The target is a putative pre-16S rRNA nuclease from a Flavobacteriales bacterium: MGKILACDYGLRRIGIAITDELQMIASPLETVATNEIWEYLSRVIPAEQIEIVVVGEPKGLRGEATDATAAANNFAKRLPKRFDGVQVERVNEMFTSKMASRALVAGGAKKSQRQKKGEIDKISAAIILQDFLASRGSIF

The starting binder is a 116-residue nanobody: EVQLVESGGGLVQAGGSLRLSCAASGSIIHHYGTGWYRQAPGKQRVVVASIIVLDILIYSNSVKGRFTISRDNAKNTVYLQMNSLKPEDTAVYYCWLYDNKDDKYWGQGTQVTVSS

A model of the two together, with the target as the first chain:
Amino acid sequence: MGKILACDYGLRRIGIAITDELQMIASPLETVATNEIWEYLSRVIPAEQIEIVVVGEPKGLRGEATDATAAANNFAKRLPKRFDGVQVERVNEMFTSKMASRALVAGGAKKSQRQKKGEIDKISAAIILQDFLASRGSIF
Amino acid sequence: EVQLVESGGGLVQAGGSLRLSCAASGSIIHHYGTGWYRQAPGKQRVVVASIIVLDILIYSNSVKGRFTISRDNAKNTVYLQMNSLKPEDTAVYYCWLYDNKDDKYWGQGTQVTVSS
Repeated sequence: MGKILACDYGLRRIGIAITDELQMIASPLETVATNEIWEYLSRVIPAEQIEIVVVGEPKGLRGEATDATAAANNFAKRLPKRFDGVQVERVNEMFTSKMASRALVAGGAKKSQRQKKGEIDKISAAIILQDFLASRGSIF
Repeated sequence: EVQLVESGGGLVQAGGSLRLSCAASGSIIHHYGTGWYRQAPGKQRVVVASIIVLDILIYSNSVKGRFTISRDNAKNTVYLQMNSLKPEDTAVYYCWLYDNKDDKYWGQGTQVTVSS
């Protein structure tokens, strides 16, 4: 069974999370500059035997599309063209950054650590990915 | 050697409650992540509740508001409080625990049957 990767897509940075080989738990992996994402995926997808990439759909505070939404949609459309045999799935990202920020505060992170966007981005990716794992049974 | 033992399953009327427990019978120093999944006959397993990084709780939509996952680190025990049970909650429930990147454990399961 392959692993699943999630991308919390942003215009400047992408948060990355990954599952175990049994697809039971998501964990934060890395934050990658958006202009480096294709090189990064070229290494990680074969190395981790990724079978599914989940791409979040960024939305504004009222659910509206933003510039990041269009870029994330284009990224998701290009993925299966770049990587044969990789399935792409989409999930709504509304509120994931808020959950990630709250978790850092609850875990005792200092204000300077909470202001590091890279930490929030990869934790948000883990939330997206675990939420995807929890939603799959209602489809099958 | 680590073993996970689920308990608390059984037969319950719709609308009732059950509390599942998952106790570790070996030495586990750190819980990297933990949760519950269920499998009904003829269906694939589904993750129903998880505790992930920084104690973030994630629930499937079908159980939100009805189920609560928690853990007691002093007892090495994970709980699933199941309220307002429905017949579609009928399944074998398994706990799982990820101690570190390479050490994963799951139990033999406990049957939950919800009658109408």

Numbering runs sequentially along each chain, not by an antibody scheme. All structures and changes in binding described here are computed predictions, not measurements.

The site has two main parts. A target loop and strand, from Asp20 to Pro28, meet the binder's CDR3 and nearby framework. Target helices bearing Ala103, Ile127, Gln130, Asp131 and Ala134 face CDR2 and the framework beside it. Each round modifies the best design so far, called the reference, which is initially the starting nanobody.

## Round 1: Y59P

Binder Tyr59, in CDR2, only grazes target Ala134. With proline there, the modelled interaction gets much weaker, and no reliable pose emerges. Since so little contact is at stake, the likely cause is the backbone: proline lacks an amide hydrogen and may distort the strand supporting CDR2.

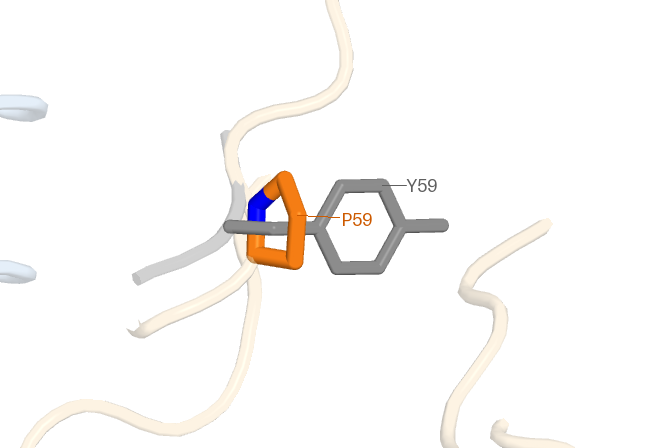
Y59P, with the old side chain gray and the new one orange; target residues, blue in close-ups, are too distant to be drawn here. These views use one predicted model apiece and draw its polar contacts as dashes; some don't hold up in repeat predictions, and the text doesn't count them.

## Round 2: G33L, I58T, K104N

Gly33 in CDR1 has no steady target contact. Ile58 in CDR2 rests against target Gln130 and Asp131, while Lys104 in CDR3 touches Asp20 and forms a salt bridge with Glu21. The modelled interaction weakens sharply, leaving the binder's placement uncertain. Losing a positive charge beside two acidic residues may contribute, but the three effects cannot be separated.

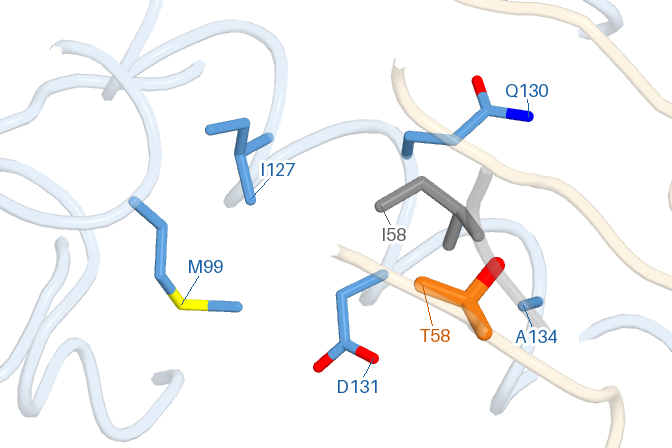
I58T with target Met99, Ile127, Gln130, Asp131 and Ala134.

## Round 3: Y32R, G33D, K104T

Two CDR1 residues without steady contacts become charged, and binder Lys104, beside target Asp20 and Glu21, becomes threonine. The result is a much weaker modelled interaction with no dependable pose. The missing lysine is again a suspect, as is the loss of glycine's backbone freedom.

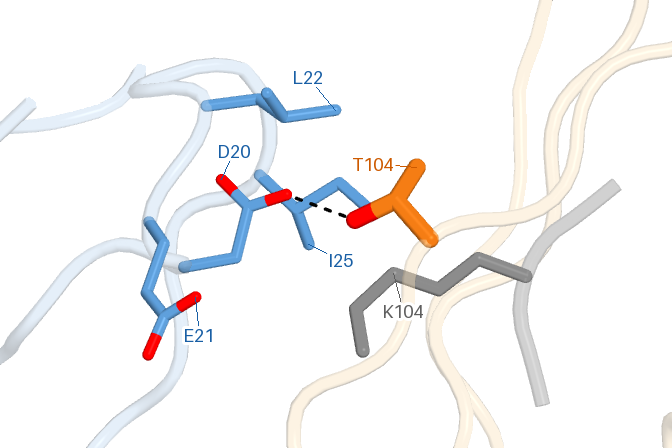
K104T with target Asp20, Glu21, Leu22 and Ile25.

## Round 4: T34S

Thr34 in CDR1 makes no steady contact with the target. Removing its methyl group makes the modelled interaction stronger, and T34S enters the reference.

Ser34 has no steady contact either, so the effect is presumably indirect. In this new reference, binder Tyr98 reaches target Ser27 and Pro28, and binder Lys104 hydrogen-bonds to Ser27 instead of pairing with Glu21.

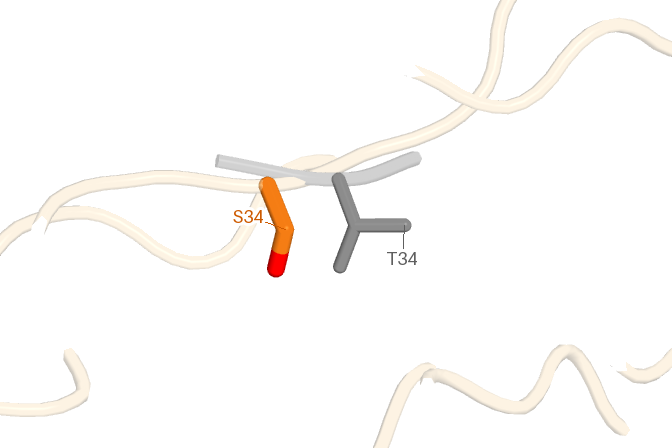
T34S, with no target residue near enough to draw.

## Round 5: W96V

Trp96 in CDR3 lies against target Ile25. With valine, the modelled interaction becomes far weaker and the binder cannot be placed with confidence. A small branched side chain probably cannot supply the broad nonpolar surface that the indole offers Ile25.

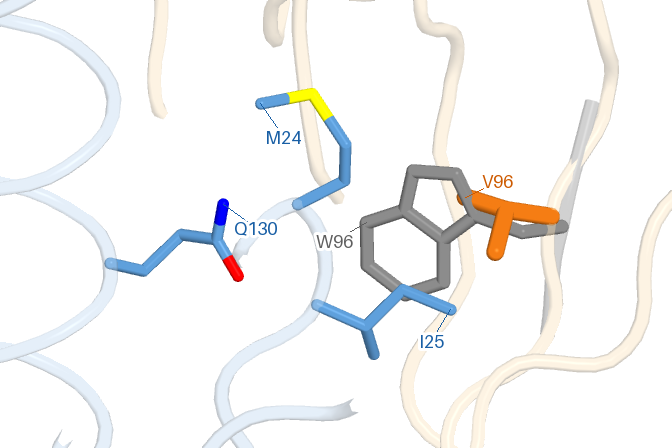
W96V laid onto the reference pose, with target Met24, Ile25 and Gln130.

## Round 6: I58F, Y98L, K104L

Binder Ile58 touches target Ile127, Gln130 and Asp131. In CDR3, Tyr98 covers target Ile25, Ser27 and Pro28, and Lys104 meets Asp20, Ile25 and Ser27. Together the substitutions greatly weaken the modelled interaction, and no trustworthy pose remains. Changing shape at both parts of the site while removing a charge may be too disruptive, though no single substitution can be blamed.

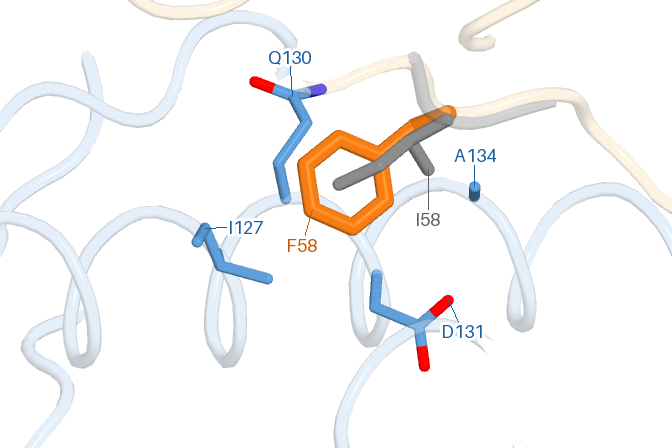
I58F laid onto the reference pose, with target Ile127, Gln130, Asp131 and Ala134.

## Round 7: I56M

Ile56 in CDR2 makes a hydrophobic contact with target Ile127. The modelled interaction gets weaker with methionine. Met56 finds no steady partner, and the hydrogen bond from binder Asp102 to target Ser27 also disappears. Compact, branched isoleucine probably sits against the helix more steadily than a flexible chain.

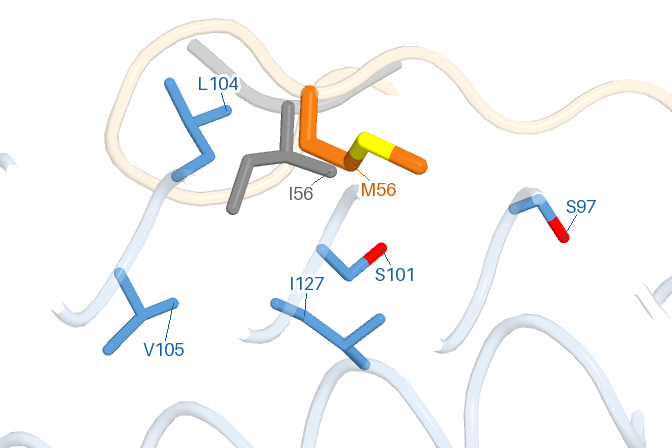
I56M with target Ser97, Ser101, Leu104, Val105 and Ile127.

## Round 8: I58T

Binder Ile58, lying across target Ile127, Gln130 and Asp131, now changes alone. Threonine weakens the modelled interaction. It only brushes Gln130, which suggests that a shorter, more polar side chain cannot cover this helix face, even with the same branching.

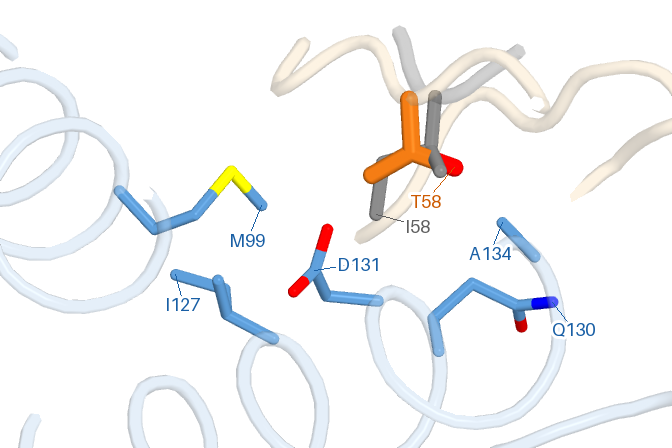
I58T beside target Met99, Ile127, Gln130, Asp131 and Ala134.

## Round 9: K104E

Binder Lys104 touches target Asp20 and Ile25 and hydrogen-bonds to Ser27. Reversing its charge leaves the modelled interaction much weaker, without a reliable pose. Glutamate probably repels Asp20, and it cannot donate lysine's hydrogen bond. This single substitution supports the idea that losing the lysine contributes in rounds 2, 3 and 6.

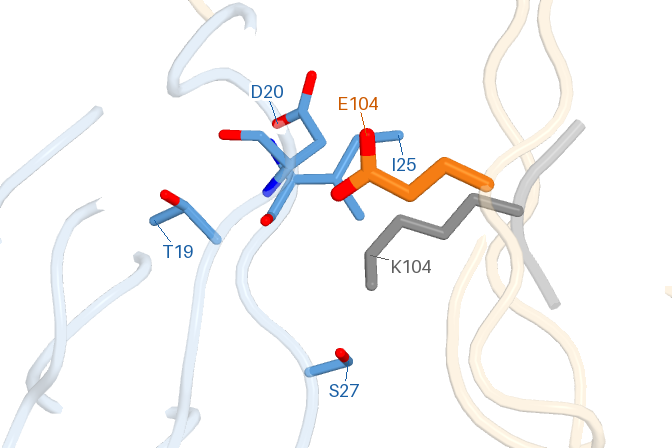
K104E laid onto the reference pose, with target Thr19, Asp20, Ile25 and Ser27.

## Round 10: I58T, Y59F, Y98F

Binder Ile58 sits on the helix around target Gln130, Tyr59 skims Ala134, and Tyr98 lies along the target strand from Ile25 to Pro28. A large weakening of the modelled interaction follows, and the pose is unresolved. I58T alone costs less, so one or both tyrosine hydroxyls may matter, at least alongside Thr58.

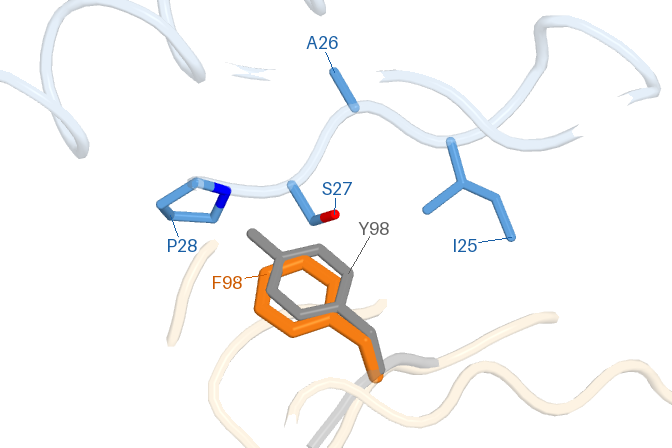
Y98F laid onto the reference pose, with target Ile25, Ala26, Ser27 and Pro28.

## Round 11: W96Y

Binder Trp96, against target Ile25, becomes a smaller aromatic residue. The modelled interaction is weaker. Tyr96 keeps the Ile25 contact, but others rearrange: binder Ile52 and Val53 gain target Ala126 and Pro28, while binder Arg45, Ile58 and Tyr98 lose Leu22, Asp131 and Pro28, respectively. Tyrosine costs less than valine, suggesting that a ring helps and that the larger indole seats the binder best.

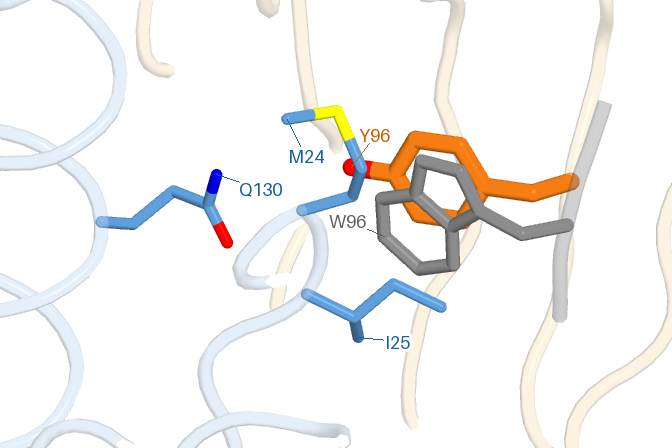
W96Y with target Met24, Ile25 and Gln130.

## Round 12: S50T, I58V, D102S

Ser50 in CDR2 hydrogen-bonds to target Gln130, and Asp102 in CDR3 to target Ser27. Binder Ile58 spans Ile127, Gln130 and Asp131. The combination gives a weaker modelled interaction.

Thr50 keeps its hydrogen bond, Ser102 bonds to the backbone of target Pro28 instead of Ser27, and Val58 no longer reaches Ile127. That lost contact echoes round 8 and is a plausible cause, though it is not isolated here.

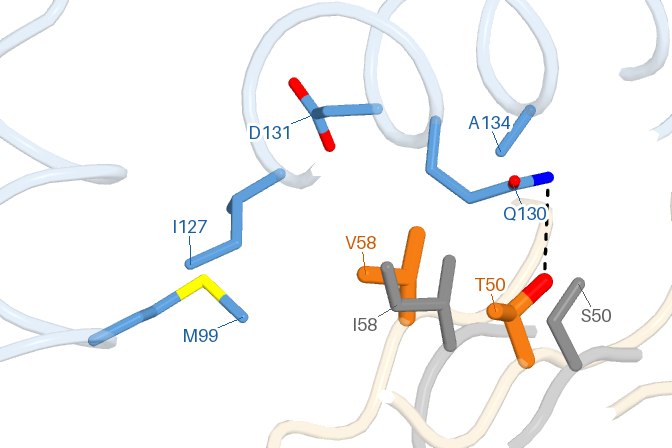
I58V and S50T with target Met99, Ile127, Gln130, Asp131 and Ala134.

## Round 13: V53S, L57T, D102N

In CDR2, Val53 touches target Ile123 and Leu57 has no steady partner. Binder Asp102 hydrogen-bonds to target Ser27. The modelled interaction gets stronger, and all three substitutions join T34S in the reference.

Ser53 nestles against target Ala103 and Ala106 and hydrogen-bonds to the backbone of Ala103 and Gly107. Thr57 has no steady contact, and Asn102 keeps the Ser27 bond. Target Arg102 gains a salt bridge with binder Asp55 and a contact with Ile56, while binder Ile52 leaves Gln130. A small hydroxyl side chain may let CDR2 settle against this alanine-rich helix, but the credit belongs to the set.

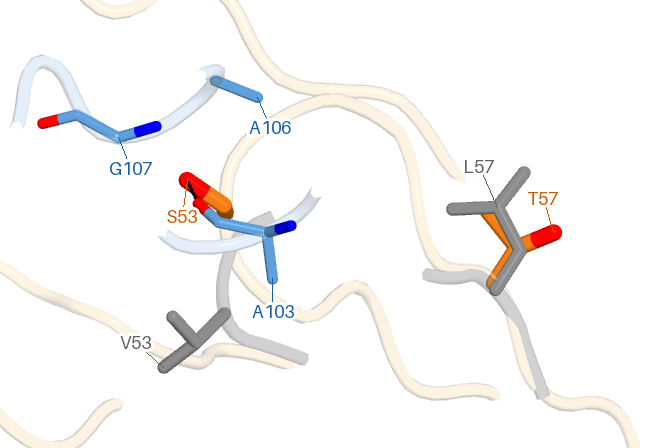
V53S and L57T, with the old binder laid onto the new pose beside target Ala103, Ala106 and Gly107.

## Round 14: I58W

In the current reference, binder Ile58 contacts target Gln130 and Asp131. Tryptophan makes the modelled interaction weaker.

Trp58 touches Gln130 and Ala134 and hydrogen-bonds to Asp131, but the pose shifts. Binder Val47, Ile52 and Ser53 pick up target Gln130, Ile123 and Glu119, respectively, while framework Arg45, Val46 and Val47 lose target Leu22, Gly137 and Leu133. The bulky ring seems to gain its contacts at the expense of the wider fit.

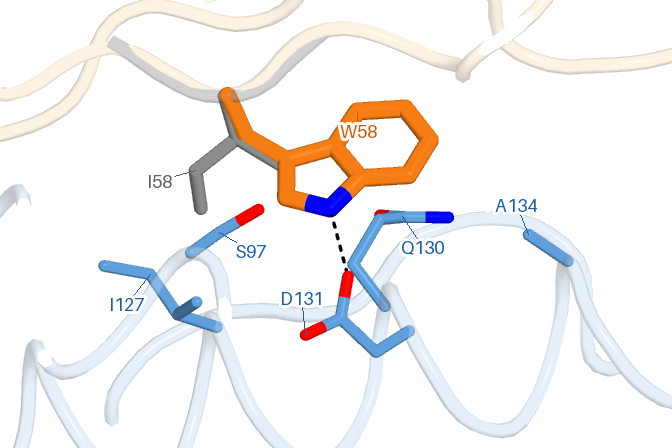
I58W, with the old binder laid onto the new pose beside target Ser97, Ile127, Gln130, Asp131 and Ala134.

## Round 15: L54A, D55Y, I58Y

In CDR2, Leu54 touches target Ala106, Asp55 pairs with Arg102, and Ile58 meets Gln130 and Asp131. The modelled interaction comes out far weaker.

Ala54 has no steady contact. Tyr55 lies against Arg102 and Ala106 without the salt bridge, and Tyr58 keeps both partners and adds a hydrogen bond to Asp131. Binder Val47, Ile56 and Trp96 lose target Leu133, Arg102 and Gln130, respectively. Lost packing, the missing charge pair and bulk at position 58 could all contribute.

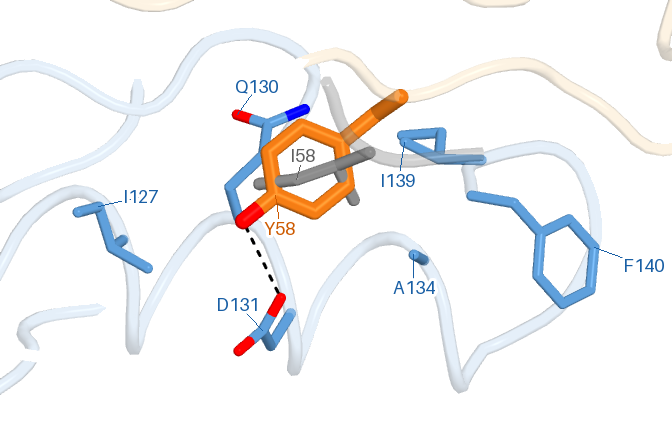
I58Y with target Ile127, Gln130, Asp131, Ala134, Ile139 and Phe140.

## Final design

The best design is the reference from round 13, carrying T34S, V53S, L57T and D102N: EVQLVESGGGLVQAGGSLRLSCAASGSIIHHYGSGWYRQAPGKQRVVVASIISLDITIYSNSVKGRFTISRDNAKNTVYLQMNSLKPEDTAVYYCWLYDNKNDKYWGQGTQVTVSS

Its modelled interaction is much stronger than that of the starting nanobody, and its interface is predicted with moderate confidence.

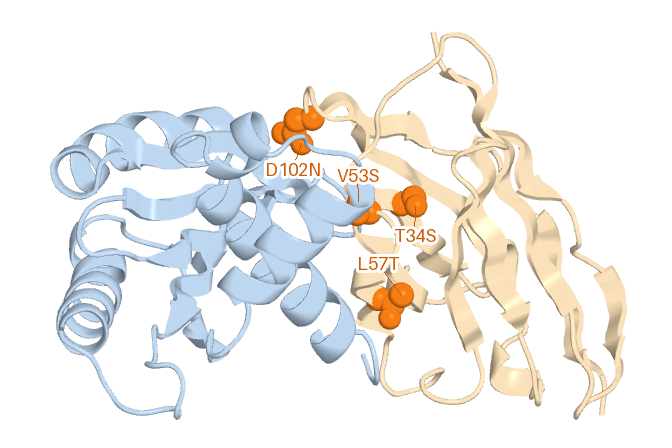
The final complex, with the target pale blue, the binder pale orange and the side chains that differ from the start as orange spheres.

## What the predictions favor

Along the target's loop and strand, the predictions favor a large aromatic residue at binder position 96, against Ile25, and lysine at 104, beside Asp20 and Ser27. Single substitutions support both choices. Binder Tyr98 also appears worth keeping, although it changes only in combinations, and Asn102 supplies a hydrogen bond to target Ser27.

On the helices, they favor medium-sized, branched hydrophobic side chains: binder Ile56 against target Ile127, and Ile58 against Gln130 and Asp131. With less direct evidence, they also favor a small hydrogen-bonding residue at binder position 53 and an acidic one at 55, facing target Arg102. Binder Ser34 appears to help indirectly, while framework residues 44 to 47 extend the interface over target Leu22, Met24 and the stretch from Leu133 to Phe140.

The changes to avoid in the binder are proline at 59, a smaller side chain at 96, methionine at 56, loss or reversal of the charge at 104, and either shrinking or enlarging position 58. An added hydrogen bond there is not predicted to pay off when the surrounding contacts are disturbed.